# Antibody substitutions at a ribonuclease P protein surface

The target is the protein component of ribonuclease P from Alicyclobacillaceae, part of the enzyme that trims precursor tRNA. The site consists mostly of loops, with adjoining strand and helix residues, and mixes charged groups with hydrophobic patches.

Target sequence: MQSQHRLKDSRDFRRVFRKGKSFASGRLVLYYCDNRVARVRVGFSISRKVGKAVVRNRLKRLLRAIFQRWLDELGDQPLDIVVVCRANAADADFHDLEREVERLLKKAKLLPQEAGDERP

Starting antibody Fv: VH: QVQLVQSGAEVKKPGASVKVSCKASGYDIYFGSVNWMRQAPGQGLEWMGWIAPILGKITYADKFQGRVTFTLDTSISTAYMELSRLRSDDTAVYYCARLNVRIGRKDNLNIWGQGTLVTVSS VL: DVVMTQSPLSLPVTLGQPASISCRSSQSLQLSEDVTALHWYLQKPGQSPQLLIYEASNRASGVPDRFSGSGSGTDFTLKISRVEAEDVGVYYCMQRLTIYSTFGQGTKLEIK

The two are predicted to dock like this:
Amino acid sequence: MQSQHRLKDSRDFRRVFRKGKSFASGRLVLYYCDNRVARVRVGFSISRKVGKAVVRNRLKRLLRAIFQRWLDELGDQPLDIVVVCRANAADADFHDLEREVERLLKKAKLLPQEAGDERP
Amino acid sequence: QVQLVQSGAEVKKPGASVKVSCKASGYDIYFGSVNWMRQAPGQGLEWMGWIAPILGKITYADKFQGRVTFTLDTSISTAYMELSRLRSDDTAVYYCARLNVRIGRKDNLNIWGQGTLVTVSS
Amino acid sequence: DVVMTQSPLSLPVTLGQPASISCRSSQSLQLSEDVTALHWYLQKPGQSPQLLIYEASNRASGVPDRFSGSGSGTDFTLKISRVEAEDVGVYYCMQRLTIYSTFGQGTKLEIK
Repeated sequence: MQSQHRLKDSRDFRRVFRKGKSFASGRLVLYYCDNRVARVRVGFSISRKVGKAVVRNRLKRLLRAIFQRWLDELGDQPLDIVVVCRANAADADFHDLEREVERLLKKAKLLPQEAGDERP
Repeated sequence: QVQLVQSGAEVKKPGASVKVSCKASGYDIYFGSVNWMRQAPGQGLEWMGWIAPILGKITYADKFQGRVTFTLDTSISTAYMELSRLRSDDTAVYYCARLNVRIGRKDNLNIWGQGTLVTVSS
Repeated sequence: DVVMTQSPLSLPVTLGQPASISCRSSQSLQLSEDVTALHWYLQKPGQSPQLLIYEASNRASGVPDRFSGSGSGTDFTLKISRVEAEDVGVYYCMQRLTIYSTFGQGTKLEIK
């Protein structure tokens, strides 16, 4: 995931948590709001309660790979996204996280719909 | 294949309004941005603003704030630009465009409409 | 307000000779250490603009390698190593640092 699409600044994370809409799944919570740049940025919030550094880094790597696929769809939208891992995410595999991310993106209407199916 | 097709040329009197349409084909306009530019005869490109449909975010360039309105009808994949209180110096070619320069490895996300000539004369 | 300033505004060139166009911004266009929000467009006569160079130095698909872009921060250059007849048109730099974009004034390239 290219650096231009990474949310890094703690102030931006706090803004998304305070102002953003949220949707939860079994293992994940997705927050999002607008930003002031002409691109999607994605950040991951994984507390030490989820696991040790090896576990947290694995989850970040998996989530980055999952979101790389969806960045092509979201384009230059001025959108900040934060994904929070719940403690039970520690043992999730790629396919578990992929299904939950897709479901959350659909709930948030951030995922492309089939033509003529759903509209904003 | 992927294209933006604009409405035809218009002639308007000073004080009137004009509404230019921009229809997307080959992709879902909801997931693309729509930028509006204009180019007066013999002049350079001027960015007027954009609409980012997912959040319904609209940004107008300061020069056009208060005179321009962007709207979107996703059901027919069409964006609109309306410019009010027209003056003779609003005579220009108006363009819609998707100005995305790179998304992963997808090509050709930088797409311009053919332009719409708006002539404002008394 | 990011102001974009191009020079020259008119550029007559002999076929086969190099050309160089300068673009300066009123503030840094660095989005990150490795990403620059500066793009170049070419508008050929009678056509809509088309992307030429993105992120200061990357050629868009189908752009010949005689075109190159360079620069960072506030100073950028577009170079054509050997001008061909098809290169005639108006060249624009454009910034997308924020949700507000700006074009330079344009540089009209003509064959002498």

All structures and outcomes here were predicted by models, and none was checked by experiment. Numbering is sequential along each chain and follows no antibody scheme. The starting design served as the first running best.

## Trial 1: heavy-chain Thr54, light-chain Phe96

Threonine in place of heavy-chain Ile54, with phenylalanine in place of light-chain Arg96, gave a far poorer predicted binder. Ile54 had contacted target Gln77, and Arg96 had formed a salt bridge with target Asp76. Phenylalanine cannot supply that charge, a plausible cost, but the variant could not be placed reliably on the target.

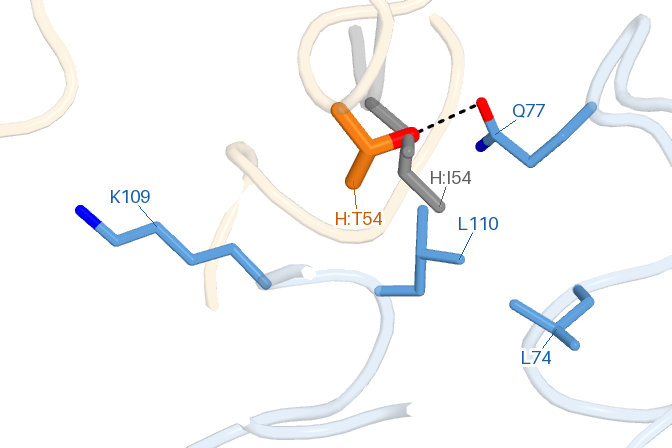
Threonine in place of heavy-chain Ile54 near target Gln77 and Leu110, with the old side chain gray, the new one orange and target residues blue. In every panel, a dashed line is a polar contact in that particular model; the text follows the consensus of the predictions, so the two can differ.

## Trial 2: heavy-chain Val30 and His100

Predicted binding was weaker with valine in place of heavy-chain Tyr30 and histidine in place of heavy-chain Asn100. Valine lost tyrosine's hydrogen bond to the target Lys109 backbone and its contact with Pro120. Histidine still touched target Asp76 and added Gly75, so the missing tyrosine seemed the likelier cause.

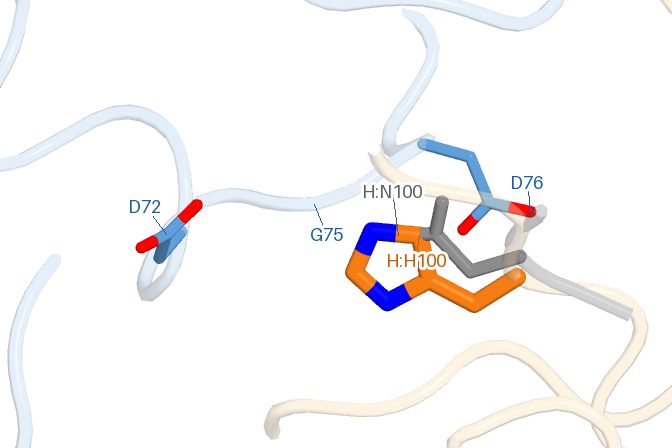
Histidine in place of heavy-chain Asn100, beside target Gly75 and Asp76.

## Trial 3: heavy-chain Leu31, light-chain Pro99

Leucine in place of heavy-chain Phe31 and proline in place of light-chain Ile99 were predicted to impair binding severely. Phe31 had covered target Leu110, Leu111 and Pro112, while Ile99 had shared a backbone hydrogen bond with target Arg36. No dependable complex emerged, but leucine's smaller surface or proline's missing amide hydrogen could have mattered.

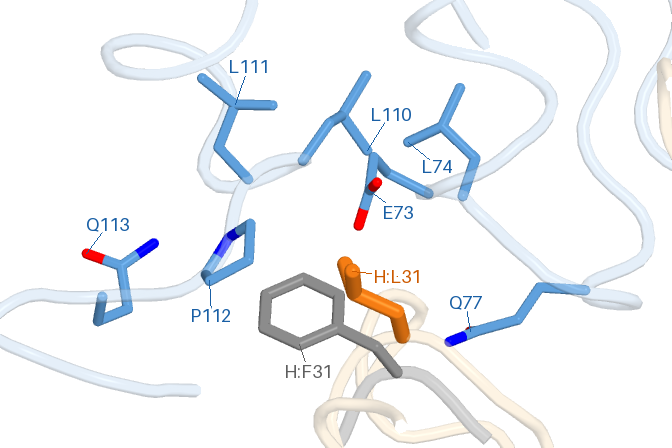
Leucine in place of heavy-chain Phe31, near target Leu110, Leu111 and Pro112.

## Trial 4: heavy-chain His55, light-chain Ile97

Histidine in place of heavy-chain Leu55, plus isoleucine in place of light-chain Leu97, had a negative predicted effect. Histidine kept leucine's contacts with target Tyr32 and Leu79 but lost Asp34, while light-chain position 97 remained peripheral. A polar ring may have suited this partly hydrophobic patch less well.

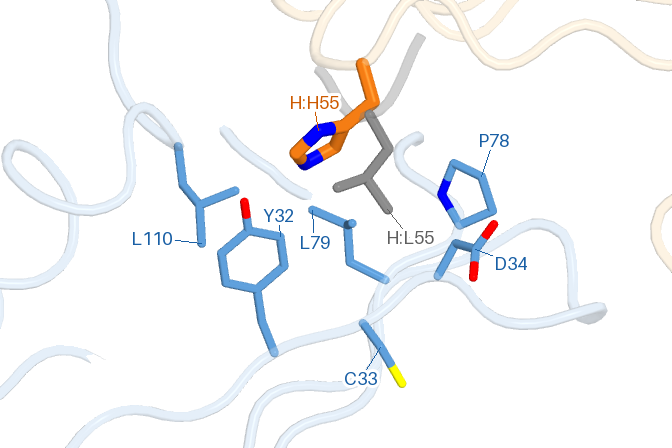
Histidine in place of heavy-chain Leu55, near target Tyr32, Asp34 and Leu79.

## Trial 5: heavy-chain Arg104, light-chain Asp35

Arginine in place of heavy-chain Gly104 and aspartate in place of light-chain Val35 produced a better predicted binder. Arginine rested against target Gln68, which glycine had only grazed. Aspartate kept valine's contact with target Gln4 and added a hydrogen bond to its backbone, something valine's side chain cannot do. Either could have helped, and both were carried forward.

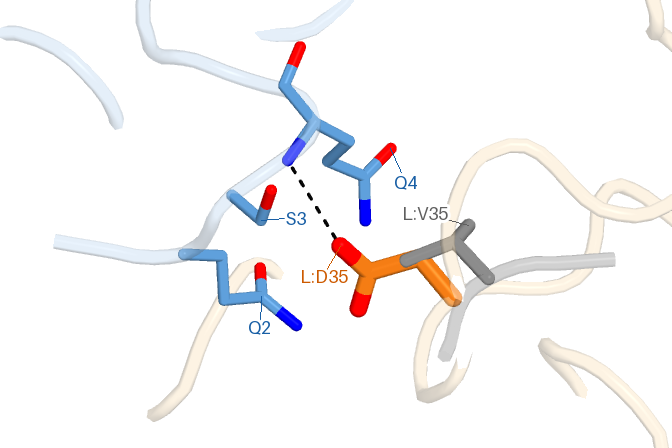
Aspartate in place of light-chain Val35, beside target Gln2, Ser3 and Gln4.

## Trial 6: heavy-chain Ser100 and Lys104

Serine in place of heavy-chain Asn100 and lysine in place of heavy-chain Arg104 left predicted binding about the same. Serine preserved the contact with target Asp76, while lysine met target Asp72 instead of Gln68. Both substitutions were chemically conservative, and neither was kept.

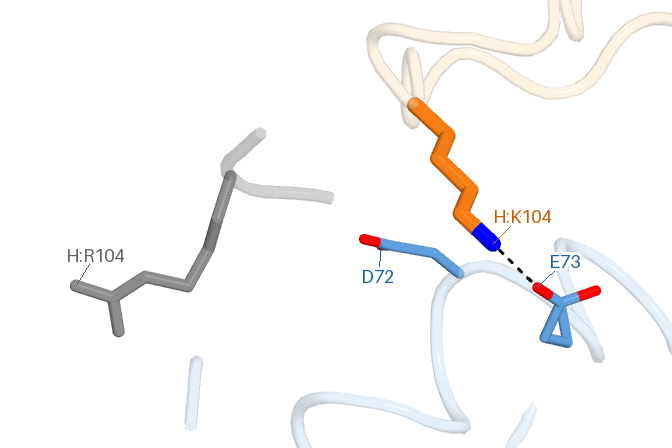
Lysine in place of heavy-chain Arg104 near target Asp72 and Glu73, with the old binder overlaid on the new pose.

## Trial 7: heavy-chain Tyr52 and Pro54

Tyrosine in place of heavy-chain Ala52, with proline in place of heavy-chain Ile54, was predicted to improve binding. Alanine had reached only target Pro78, whereas the ring also covered Gln77, a contact that position 54 gave up. Heavy-chain Ser33 switched its hydrogen bonding from target Asp76 to Gln77. Tyrosine may have filled space while proline stiffened the loop, and both joined the running best.

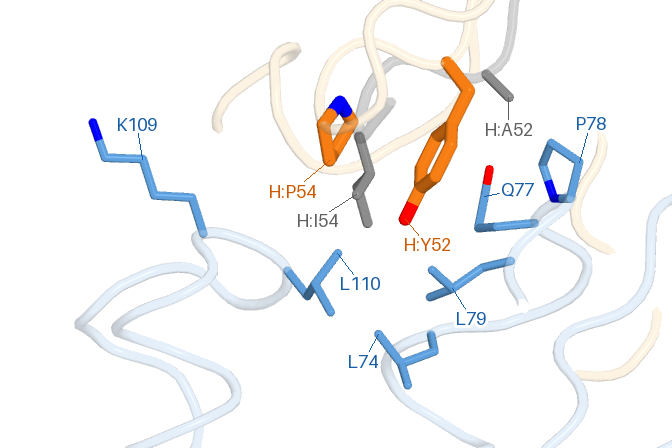
Tyrosine and proline in place of heavy-chain Ala52 and Ile54, near target Gln77 and Pro78.

## Trial 8: heavy-chain Ala52 and Arg57

With alanine in place of heavy-chain Tyr52 and arginine in place of heavy-chain Lys57, predicted binding was much weaker. Target Gln77 lost both the ring contact and its hydrogen bonds with heavy-chain Ser33. Arginine preserved lysine's salt bridge to target Asp34 but approached target Arg36, possibly adding repulsion.

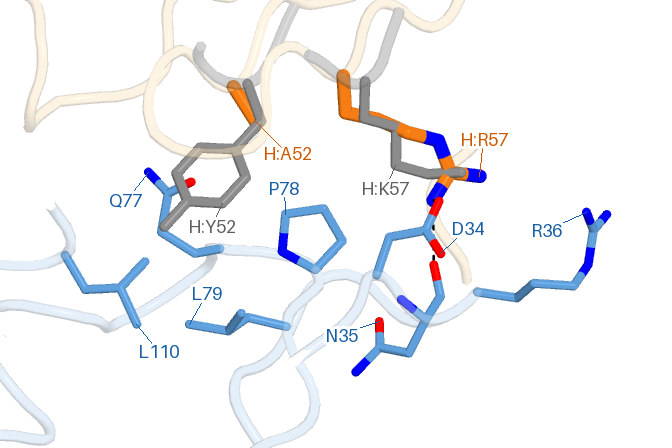
Arginine and alanine in place of heavy-chain Lys57 and Tyr52, near target Asp34, Arg36 and Gln77.

## Trial 9: heavy-chain Gly55, light-chain Tyr34

Glycine in place of heavy-chain Leu55 and tyrosine in place of light-chain Asp34 were predicted to be very harmful. Leucine had lain across target Tyr32, Cys33, Asp34 and Leu79, while the aspartate had merely brushed target Gln4. Neither replacement held a consistent contact, so uncovering leucine's patch was probably the larger cost.

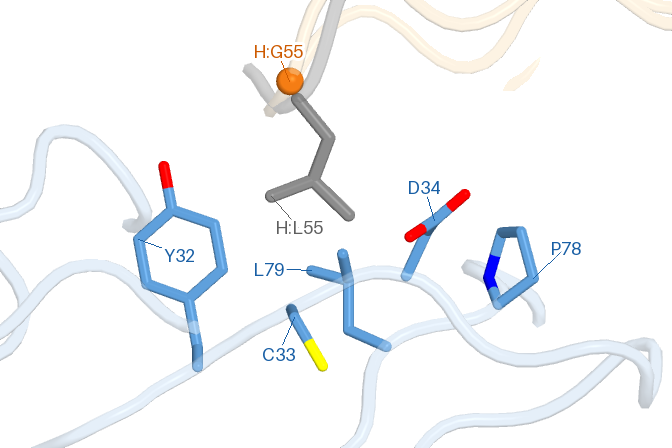
Glycine in place of heavy-chain Leu55, near target Tyr32, Cys33 and Leu79.

## Trial 10: heavy-chain Ala52, light-chain Gln37

Alanine in place of heavy-chain Tyr52, now with glutamine in place of light-chain Ala37, made a far poorer predicted binder. Glutamine gained fuller contact with target Arg39, but heavy-chain positions 52 and 33 again let go of target Gln77. The parallel with trial 8 suggested that the tyrosine mattered, although neither trial isolated it.

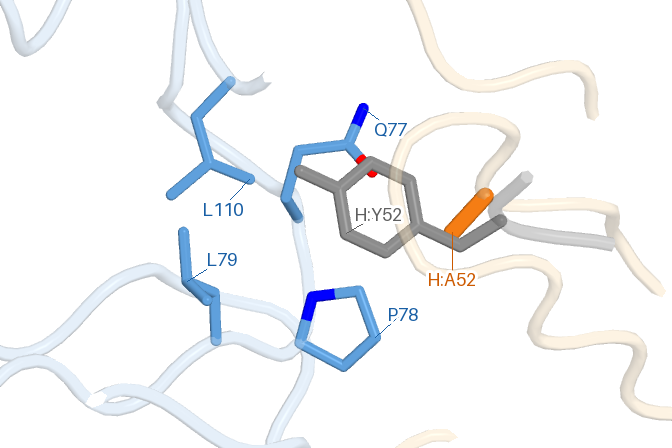
Alanine in place of heavy-chain Tyr52, beside target Gln77 and Pro78.

## Trial 11: heavy-chain Tyr55, light-chain Val31

The predicted effect of tyrosine in place of heavy-chain Leu55 and valine in place of light-chain Leu31 was strongly negative. Tyrosine lost leucine's contacts with target Cys33 and Asp34, while valine traded target Val37 for Gln4. Heavy-chain Ser33 and Tyr52 also disengaged from target Gln77, perhaps because the bulkier ring displaced its neighbors.

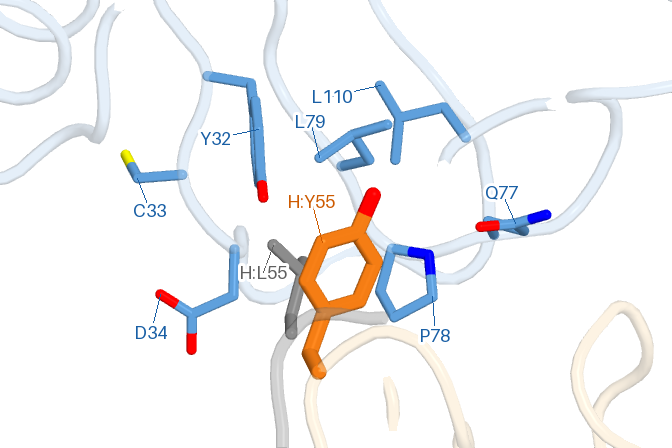
Tyrosine in place of heavy-chain Leu55, near target Tyr32, Gln77 and Leu79.

## Trial 12: heavy-chain Thr102, light-chain Met99

Threonine in place of heavy-chain Arg102 and methionine in place of light-chain Ile99 weakened predicted binding greatly. Short, neutral threonine lost arginine's salt bridge and backbone hydrogen bond to target Asp76. Methionine touched target Arg36, Val37 and Pro78 but lacked isoleucine's backbone bond to Arg36. Extra packing apparently could not replace those polar links.

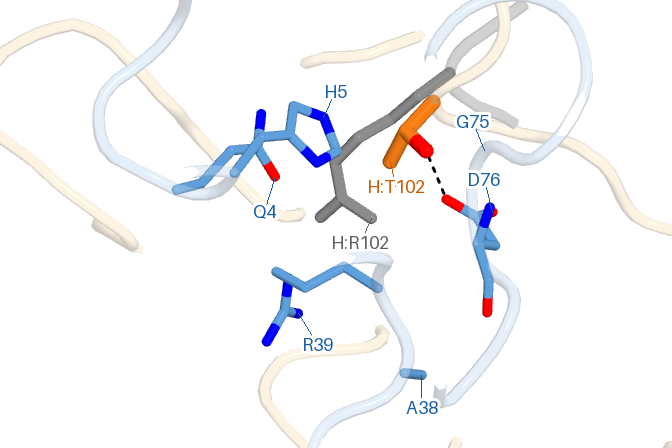
Threonine in place of heavy-chain Arg102, near target His5, Arg39 and Asp76.

## Trial 13: heavy-chain Ile104, light-chain Trp99

Isoleucine in place of heavy-chain Arg104, with tryptophan in place of light-chain Ile99, was predicted to impair binding sharply. Arg104 had by then only skimmed the target, whereas Ile99 had sat against target Arg36. Tryptophan may have been too large there, but the modelled arrangement was too uncertain to tell.

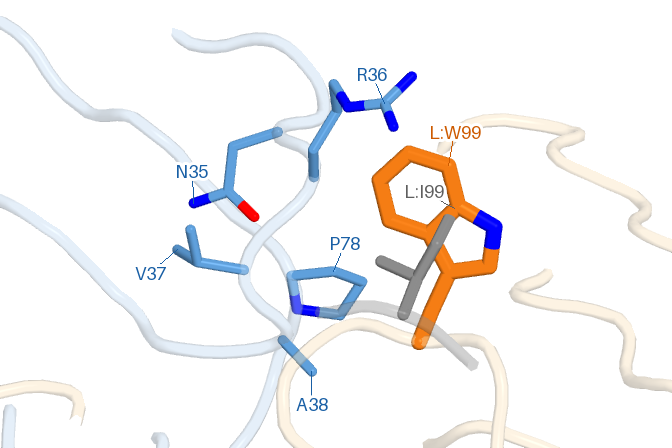
Tryptophan in place of light-chain Ile99, near target Arg36 and Val37.

## Trial 14: heavy-chain Val55, light-chain Asp32

With valine in place of heavy-chain Leu55 and aspartate in place of light-chain Ser32, predicted binding was stronger. Valine kept target Tyr32, Cys33 and Asp34 but released Leu79, and aspartate, like serine, only grazed the target's N-terminus. Those contacts explained little. The gain may have been indirect, since light-chain Asp35 gained hydrogen bonds to target Gln2 and Gln4, and heavy-chain Arg104 reached target Asp72. Both substitutions entered the running best.

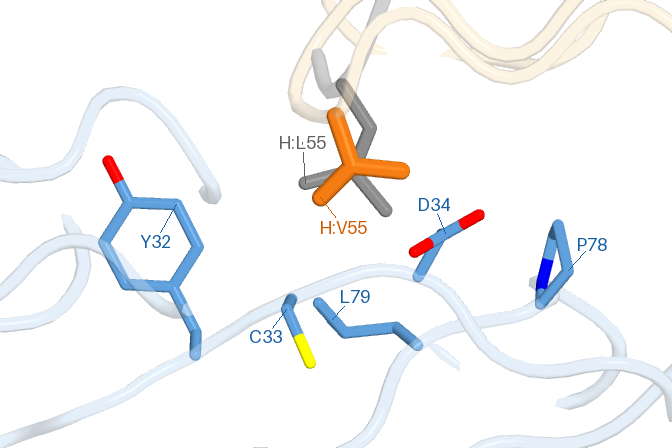
Valine in place of heavy-chain Leu55, beside target Tyr32, Cys33 and Asp34.

## Trial 15: heavy-chain Ile99, light-chain Ile31

Isoleucine in place of both heavy-chain Leu99 and light-chain Leu31 was predicted to be harmless, with no clear gain. The heavy-chain residue still scarcely reached target Asp76, while the light-chain residue kept target Gln4 and added Arg39. Similar size and hydrophobicity probably explained the tolerance, and the running best stood.

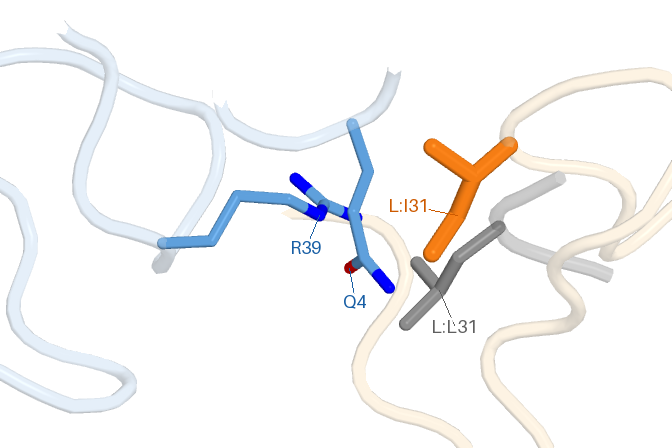
Isoleucine in place of light-chain Leu31, near target Gln4 and Arg39.

## Trial 16: heavy-chain Lys52 and Leu54

Lysine in place of heavy-chain Tyr52 and leucine in place of heavy-chain Pro54 yielded a much poorer predicted binder. Tyrosine had covered target Gln77 and Pro78, while proline had made little contact. The new contacts could not be established, but losing both a flat ring and a backbone constraint may have unsettled the loop.

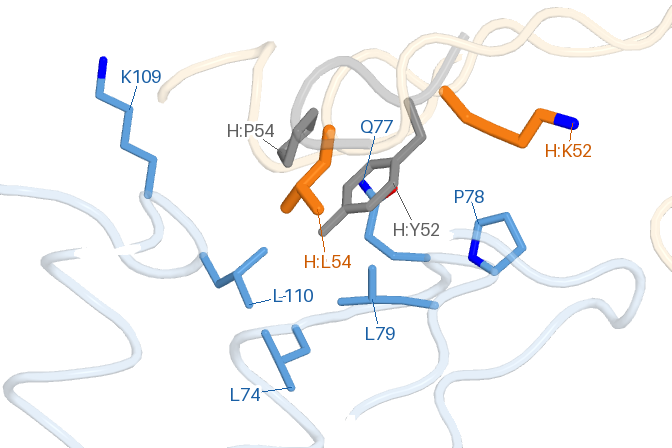
Leucine and lysine in place of heavy-chain Pro54 and Tyr52, near target Gln77, Pro78 and Leu110.

## Trial 17: heavy-chain Trp52 and Lys99

Tryptophan in place of heavy-chain Tyr52, plus lysine in place of heavy-chain Leu99, had a large negative predicted effect. Tryptophan retained target Pro78 but lost Gln77, and lysine turned a marginal contact with target Asp76 into a salt bridge. A poorly fitting ring or the cost of burying lysine's charge could have outweighed that bridge.

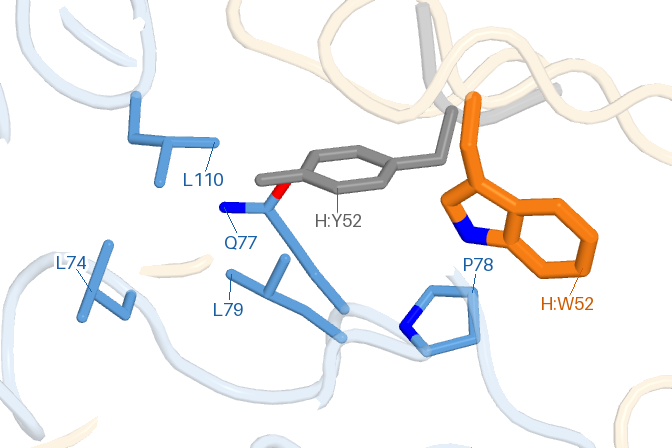
Tryptophan in place of heavy-chain Tyr52, beside target Gln77 and Pro78.

## The resulting design

The overall best came from trial 14 and was a far better predicted binder than the start, with a confidently modelled interface. It carried heavy-chain Tyr52, Pro54, Val55 and Arg104, plus light-chain Asp32 and Asp35.

Final sequence: VH: QVQLVQSGAEVKKPGASVKVSCKASGYDIYFGSVNWMRQAPGQGLEWMGWIYPPVGKITYADKFQGRVTFTLDTSISTAYMELSRLRSDDTAVYYCARLNVRIRRKDNLNIWGQGTLVTVSS VL: DVVMTQSPLSLPVTLGQPASISCRSSQSLQLDEDDTALHWYLQKPGQSPQLLIYEASNRASGVPDRFSGSGSGTDFTLKISRVEAEDVGVYYCMQRLTIYSTFGQGTKLEIK

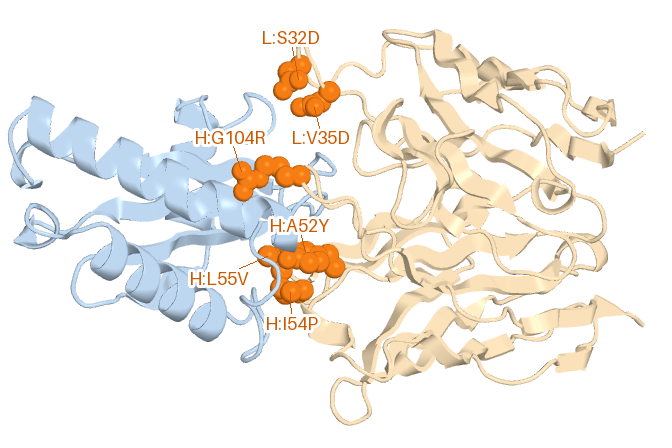
The final complex, with the target pale blue, the binder pale orange and side chains that differ from the start as orange spheres.

## What this target wants from a binder

Because substitutions came in pairs, preferences at single positions are inferences. In the heavy chain, the predictions favored Tyr52 over target Gln77 and Pro78, accompanied by Pro54, and a compact aliphatic residue at position 55 against target Tyr32 to Asp34. They also favored keeping aromatic heavy-chain Tyr30 and Phe31 along target Lys109 to Pro112.

Around that packing, they favored complementary polar groups: heavy-chain Lys57 and Arg104 opposite target Asp34 and Asp72, and light-chain Asp35 hydrogen bonding with target Gln2 and Gln4.

The predictions argued against glycine or rings at heavy-chain position 55, and against alanine, lysine or tryptophan at heavy-chain position 52. They also disfavored replacing light-chain Ile99 beside target Arg36, or removing light-chain Arg96 or heavy-chain Arg102, both of which paired with target Asp76 in earlier designs.